The binder covers a patch of deoxyribose-phosphate aldolase from Corynebacterium where the start of the chain lies beside helices from both ends of the protein. The surface mixes leucines and a tryptophan with acidic side chains. A prediction model supplies every structure and binding outcome here, and none is measured.

Target sequence: MTDDLTWLAPRVGRNRVLSGRVSDEEFASLIDVARAGHIVEPTGVTAQAAAPNTGTGDGMGSVIALIGWPTGRHHSLIKAAEARLAVDEGATEVWLAIDDTLVGTTDGLNAVLADIIAVRQVVDSRARLGVTCPAAVGVDAITQLDAVAQRGGVDLLAVELRESSEPPALNGLACETAFYGTIPTLDAALDLLLAGAARVYV

Starting binder, a 78-residue minibinder: SEDAEDRIFLRLLEKILERVERLADEGNPVAAEKYDLIKEQLEEYRRRRRGRRGGSGRSRIIAKIIEEVVREISEVRQ

Predicted complex (target, then binder):
């Protein structure tokens, strides 16, 4: 890998759960230089954590487990247990899926906060904590989730892009943002990063 | 491969210049200040594609400029 990609490589990661199809040679080459880490399902943590840092780049060993994904509609205790097990098996970051139907009311946001607290408590300082939601919920919902995430000590919002989703304009959020899911082209990935996303996972 | 990495880097610079130009047109003062610098770096990189590729020190300077511009663009998001 040339030094020319020093800025880009640590901002691109691998999505081993919900990757778009490899759409072109440039995109495949971007995946080869990606050093931001790997998104896996919880059952994939052991295999990915056992893959040593024998390649290039320190970020290739970061293992991110998706918790309660895709719906987030699991009991808080179950999601906390899933997160704890993922961390015990080697995940260095967990991303908590929330029930997006809860966003938009005070009672619903309090339930989201309770989920966040339950997971934070069982992973403590052993892993970074992110929260995921689909882009389709819209900017207003994501902004409300950002405020709740801040109250729960979450540093990152991971926005899932699905087929036909347009990336929302996420200005003024306190959390870092990441995008994952269907990111079909190099241009799409670069546009997200240049709009301020901390990372993209492809 | 090295050709694909070069194309990725050139595409990144092109996208940065496009975005900086739009922000400068919208009145962003950081973008206006950085536009000529980034354009000069892009044109220099294009002139040297056929020449030596091993200018790693220059590439790190460009990466730092990119990081600075993206950070400042993100900080003025409203």
């Amino acid at each position: 890998m040339t030094d020319d990609l020093t800025w880009l490589a640590p901002r691109v990661g691998r999505n081993r759960v919900l990757s778009g199809r490899v759409s072109d040679e440039e995109f495949a080459s971007l995946i080869d230089v990606a050093r931001a880490g790997h998104i896996v399902e919880p059952t994939g943590v052991t295999a990915q954590a056992a893959a040593p840092n024998t390649g290039t780049g320190d970020g290739m060993g970061s293992v991110i487990a998706l918790i309660g994904w895709p719906t987030g509609r699991h009991h808080s205790l179950i999601k906390a247990a899933e997160a704890r097990l993922a961390v015990d098996e080697g995940a260095t970051e967990v991303w908590l899926a929330i029930d997006d139907t809860l966003v938009g009311t005070t009672d619903g946001l309090n339930a989201v906060l309770a989920d966040i607290i339950a997971v934070r408590q069982v992973v403590d300082s052993r892993a970074r904590l992110g929260v995921t939601c689909p882009a389709a919920v819209g900017v207003d919902a994501i902004t409300q989730l950002d405020a709740v995430a801040q109250r729960g000590g979450v540093d990152l919002l991971a926005v899932e892009l699905r087929e036909s989703s347009e990336p929302p304009a996420l200005n003024g959020l306190a959390c870092e943002t990441a995008f994952y899911g269907t990111i079909p082209t190099l241009d799409a990935a670069l546009d997200l990063l240049l709009a301020g996303a901390a990372r993209v996972y492809v | 491969s090295e050709d694909a990495e070069d194309r990725i880097f050139l595409r990144l610079l092109e996208k940065i210049l496009e975005r900086v130009e739009r922000l400068a047109d919208e009145g962003n003062p950081v973008a206006a200040e950085k536009y000529d610098l980034i354009k000069e770096q892009l044109e220099e990189y294009r002139r040297r594609r056929r020449g030596r590729r091993g200018g790693s020190g220059r590439s790190r300077i460009i990466a730092k400029i990119i990081e600075e511009v993206v950070r400042e663009i993100s900080e003025v998001r409203q």

The binder meets this patch mainly with its first and third helices. Mutations are always in the binder, and each design is compared with the parent, the best design so far.

What leucine in place of Ile16 and methionine in place of Arg19 do, basically, is boost predicted binding. Both first-helix positions still touch target Leu194, and binder Val70 shifts from target Trp7 to join them. Uncharged methionine plausibly suits a leucine neighbor better than arginine does, though either mutation could be responsible. This design becomes the parent.

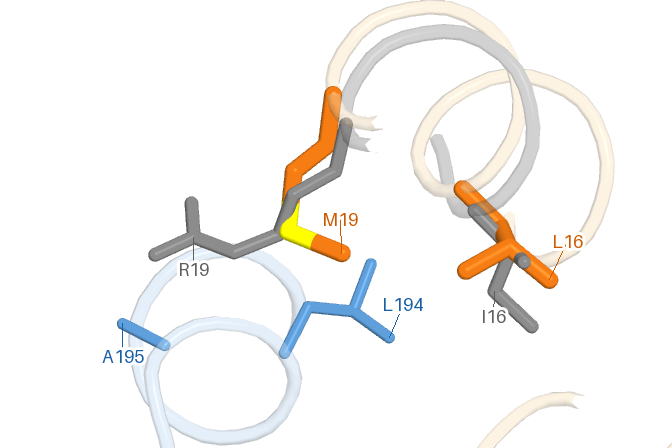
Leucine in place of Ile16 and methionine in place of Arg19 near target Leu194 and Ala195, with old side chains gray, new ones orange and target residues blue. Dashes in these pictures mark polar contacts in a single prediction; the text counts only contacts that most of the models share.

Introducing glutamine in place of Glu5 and arginine in place of Lys15 leaves predicted binding about the same. Glutamine still touches target Leu5 and Val33 but loses Met1 and the hydrogen bond to Thr2's backbone. Arginine, positive like lysine, preserves the salt bridge to target Asp191. The parent stays.

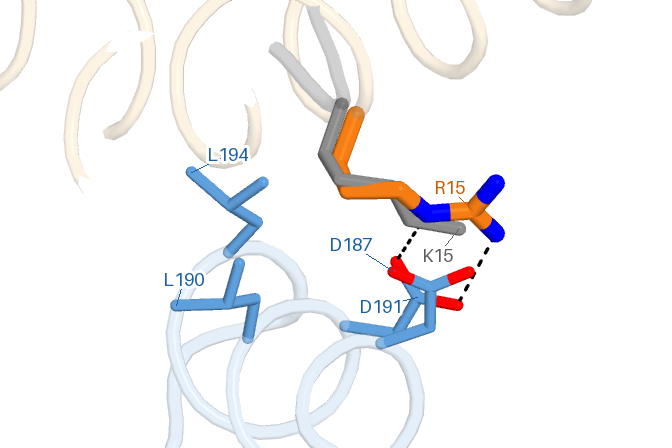
Arginine in place of Lys15, with target Asp187, Leu190, Asp191 and Leu194.

In a word, the prediction for valine in place of Leu12 with leucine in place of Ile66 is worse. Leu12 spans target Trp7, Leu190 and Leu194, whereas the shorter valine reaches only Leu190. Position 66, in the third helix, still meets Trp7, so lost reach at 12 is the likelier cause.

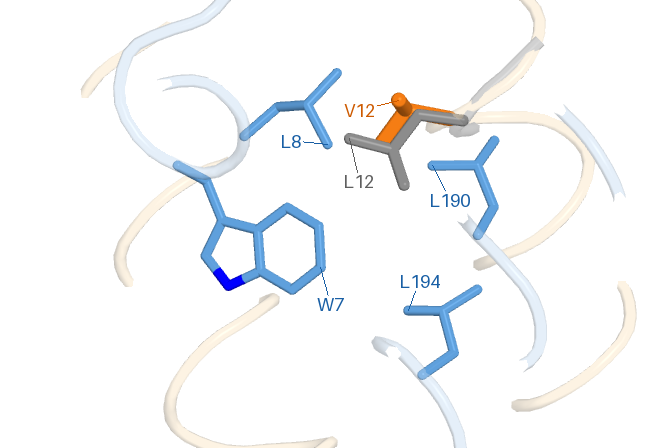
Valine in place of Leu12, with target Trp7, Leu190 and Leu194.

Putting serine in place of Ile66 and leucine in place of Val70 compromises predicted affinity. Small, polar serine lets go of target Trp7. Leu70 touches both Trp7 and Leu194 on the target, but apparently neither this nor new polar contacts elsewhere can replace isoleucine against the ring.

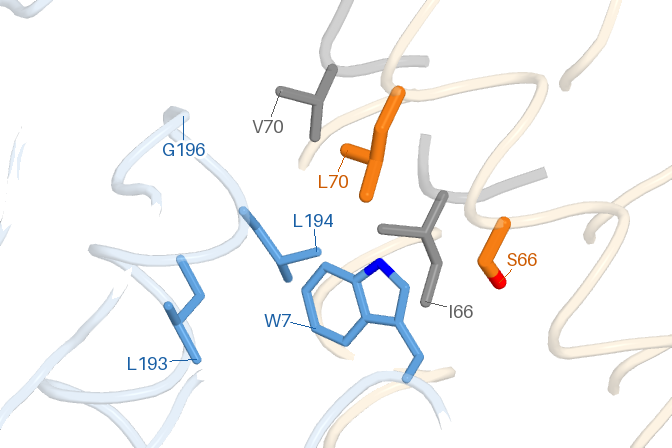
Serine in place of Ile66 and leucine in place of Val70, near target Trp7 and Leu194.

Next come methionine in place of Leu12 and valine in place of Ser59, and computed affinity worsens. Methionine trades target Leu194 for Leu8. Valine, in the third helix, stays against target Asp4 but lacks the hydroxyl with which serine can hydrogen-bond, and the bond to target Asp3's backbone disappears. Either change could be costly.

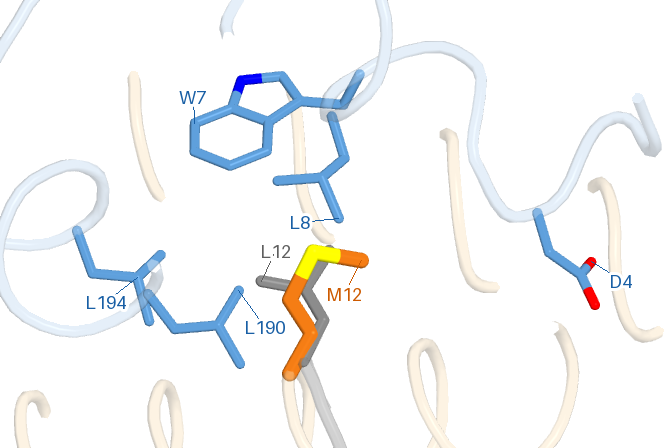
Methionine in place of Leu12, with target Trp7, Leu8, Leu190 and Leu194.

For the variant with leucine in place of Arg11 and tyrosine in place of Leu12, predicted affinity declines steeply. No reliable bound arrangement emerges. Leucine cannot reproduce Arg11's salt bridge to target Asp187, and tyrosine may be too bulky for the space Leu12 fills.

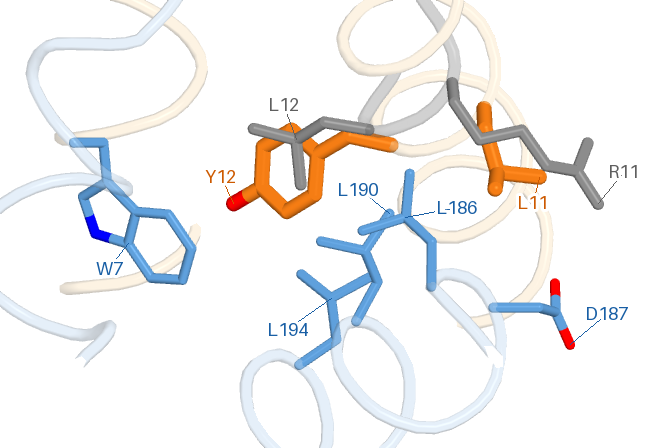
Leucine in place of Arg11 and tyrosine in place of Leu12, near target Trp7, Asp187 and Leu190.

The effect of isoleucine in place of Ser59 and valine in place of Ile66 is to reduce predicted binding. Position 59 again keeps target Asp4 and loses Asp3. Val66 still touches target Trp7, while binder Val70 moves from target Leu194 to that ring. A greasy side chain may be a poor partner for the aspartates, although the smaller residue at 66 could also matter.

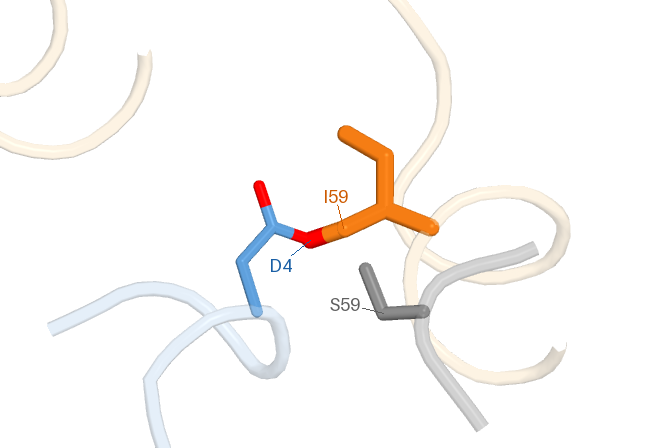
Isoleucine in place of Ser59 beside target Asp4, with the old binder laid onto the new pose.

Introducing phenylalanine in place of both Ile8 and Leu16 lowers predicted binding sharply. Phe8 keeps target Ser29, Leu30 and Leu186, and Phe16 keeps Leu194, so their contacts do not explain the drop. The rings may nudge the first helix aside, since binder Phe9 loses target Leu5 and binder Ser59 loses its hydrogen bond.

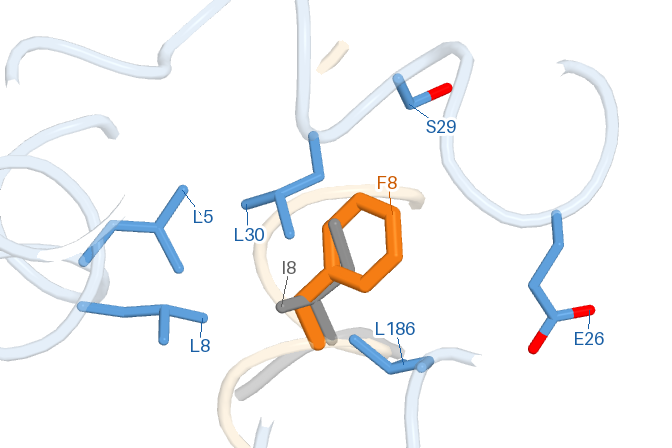
Phenylalanine in place of Ile8, with target Ser29, Leu30 and Leu186.

Summed up in a word, glutamine in place of Met19 with leucine in place of Gly54 is predicted to be neutral. Glutamine gives up target Leu194, and Leu54, in a loop, only grazes target Asp4. Methionine's contact therefore looks dispensable, at least in this pairing. The parent is kept.

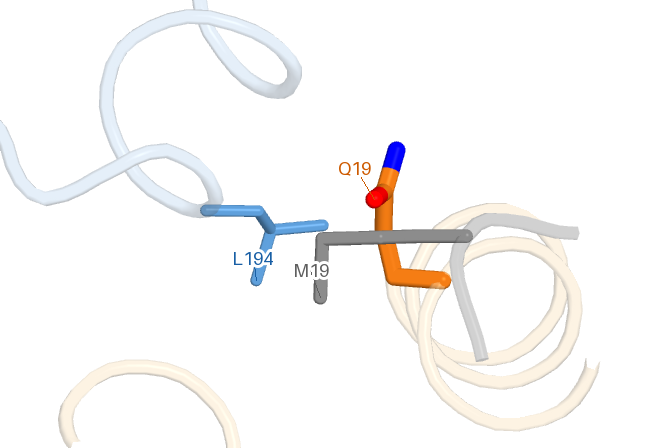
Glutamine in place of Met19, near target Leu194.

Placing glutamate in place of Phe9 and serine in place of Val70 spares predicted affinity. Glu9 keeps target Leu5 but leaves the like-charged Asp4, and Ser70 loses target Leu194. Binder Ser59 gains a hydrogen bond to target Leu5's backbone, which may compensate. Neither hydrophobic side chain seems essential, but the parent remains.

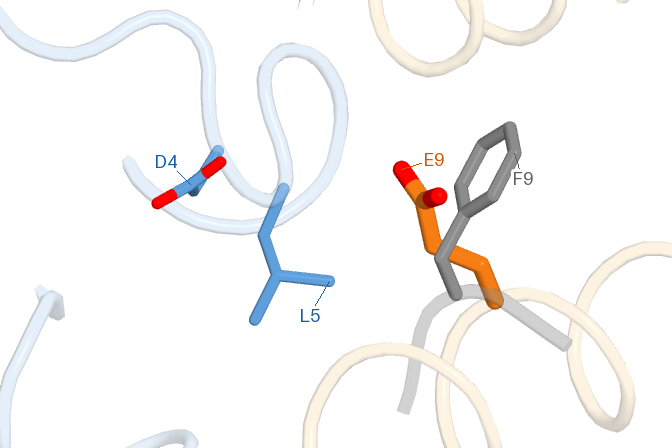
Glutamate in place of Phe9, with target Asp4 and Leu5.

Now take phenylalanine in place of both Glu5 and Ile8: computed affinity is far worse. The model cannot place this binder with confidence. Phenylalanine has no side-chain oxygen to take over Glu5's hydrogen bond to target Thr2, and a second large loss involving Phe8 suggests crowding near target Leu30.

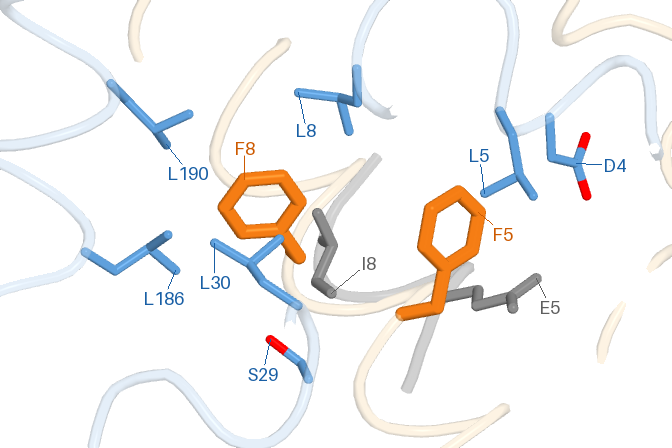
Phenylalanine in place of Glu5 and Ile8, near target Leu5, Ser29, Leu30 and Leu186.

With alanine in place of Leu12 and valine in place of Ala63, predicted affinity falls a long way. Ala12 retains only target Leu190, losing Trp7 and Leu194, while third-helix position 63 touches Trp7 before and after. Alanine probably leaves a gap in the hydrophobic center of the interface.

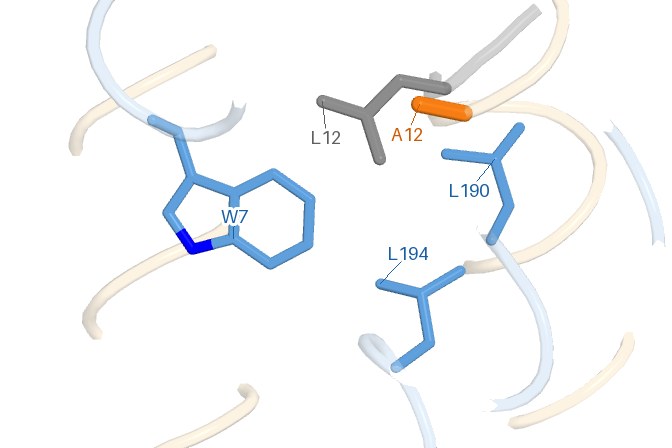
Alanine in place of Leu12, with target Trp7, Leu190 and Leu194.

What asparagine in place of both Ile8 and Arg53 does is greatly reduce predicted binding. No dependable pose remains. Arg53, in a loop, has no lasting target contact in the parent, so suspicion falls on position 8, where a polar amide would face target Leu30 and Leu186.

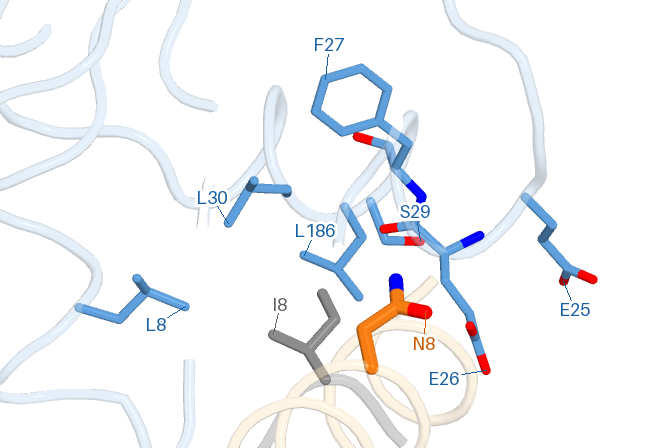
Asparagine in place of Ile8 near target Ser29, Leu30 and Leu186, with the variant laid onto the parent's pose.

Introducing leucine in place of both Lys15 and Met19 lowers predicted binding drastically. Again the binder's position is uncertain. Since position 19 tolerates glutamine, the likelier problem is at 15, where leucine removes a salt bridge and sets an uncharged group between target Asp187 and Asp191.

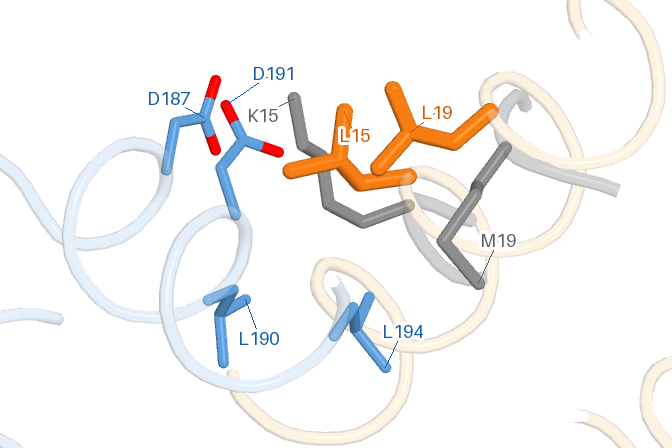
Leucine in place of Lys15 and Met19 near target Asp187, Asp191 and Leu194, with the variant laid onto the parent's pose.

The one-word prediction for valine in place of Phe9 with arginine in place of Lys15 is better. Val9 keeps target Asp4 and Leu5, and Arg15 keeps the bridge to Asp191. Binder Glu5 packs against target Thr2 and binder Arg77 hydrogen-bonds to target Ala195's backbone, though binder Arg7 and Ser59 lose polar contacts. The smaller valine may let the helix settle, but Arg15's earlier neutral showing came with another mutation, so the credit cannot be divided. This design becomes the parent.

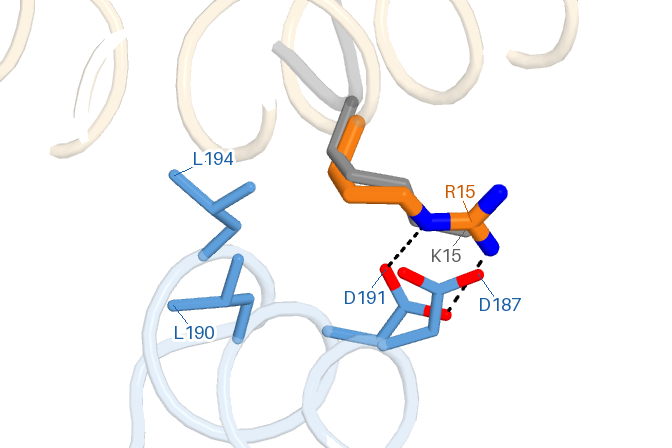
Arginine in place of Lys15, with target Asp187, Leu190, Asp191 and Leu194.

Having lysine in place of Ser74 and asparagine in place of Arg77 leaves predicted affinity roughly unchanged. Lysine merely brushes target Gly196, and asparagine loses the hydrogen bond to target Ala195. This end of the third helix seems to contribute little, and the parent stands.

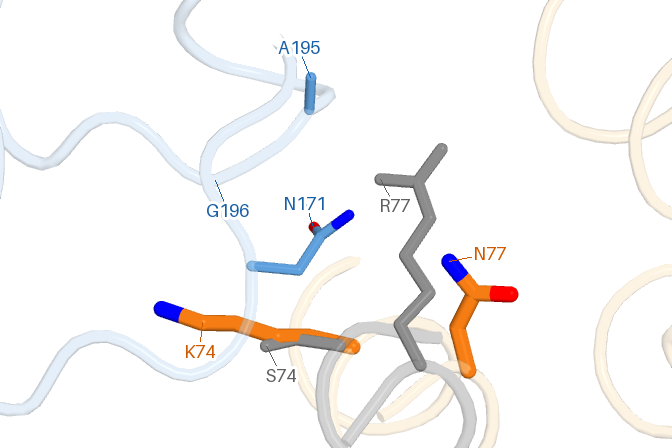
Lysine in place of Ser74 and asparagine in place of Arg77, near target Asn171, Ala195 and Gly196.

With isoleucine in place of Ala4 and methionine in place of Leu12, computed affinity worsens. Ala4 only skims target Ser29, whereas isoleucine lies against the acidic Glu25 and Glu26. Met12 keeps leucine's partners and adds target Leu8, while binder Arg77 loses its hydrogen bond. The contacts give no clear explanation, though flexible methionine may fit less snugly.

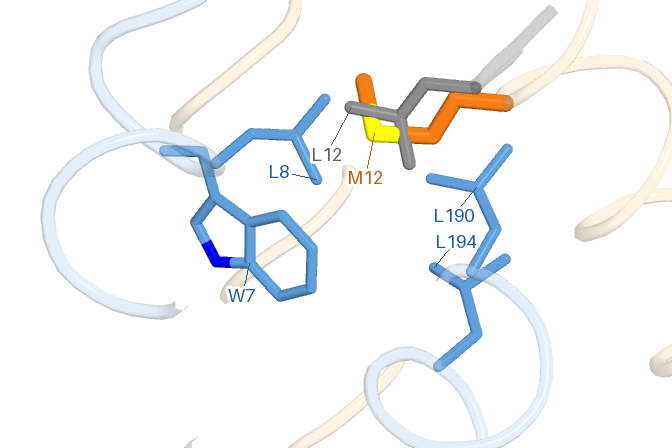
Methionine in place of Leu12, with target Trp7, Leu8, Leu190 and Leu194.

The best design overall carries valine in place of Phe9, arginine in place of Lys15, leucine in place of Ile16 and methionine in place of Arg19. Its predicted binding is far better than the starting binder's, and its interface is modelled with confidence.

Final sequence: SEDAEDRIVLRLLERLLEMVERLADEGNPVAAEKYDLIKEQLEEYRRRRRGRRGGSGRSRIIAKIIEEVVREISEVRQ

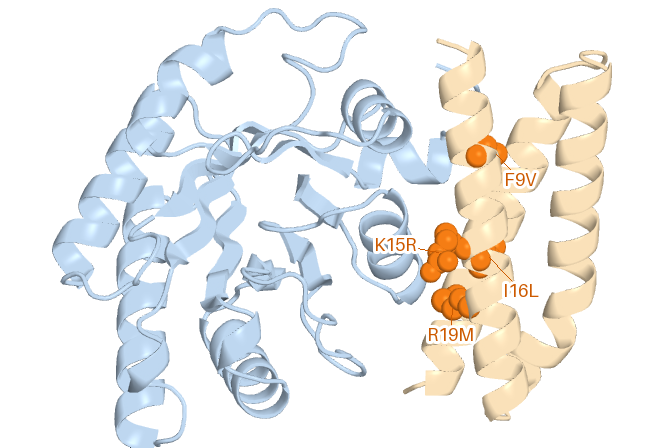
The whole final complex, with the target pale blue, the binder pale orange and side chains that differ from the start as orange spheres.

Because mutations come in pairs, lessons about single positions are inferences. The predictions favor a first helix with medium, branched hydrophobic side chains at its center: Ile8 against target Leu30, and Leu12 among target Trp7, Leu190 and Leu194. Beside these, they favor positive charges at binder positions 11 and 15, facing target Asp187 and Asp191, and Leu16 against target Leu194. From the third helix, they favor Ile66 on target Trp7 and a small, polar Ser59 by target Asp3 and Asp4. Binder positions 9, 19, 70 and 77 look more forgiving, with valine at 9 and methionine at 19 in the best design. The changes to avoid are aromatic or polar residues at 8, any tested replacement for Leu12, uncharged residues at 11 or 15, hydrophobic ones at 59, and smaller ones at 66.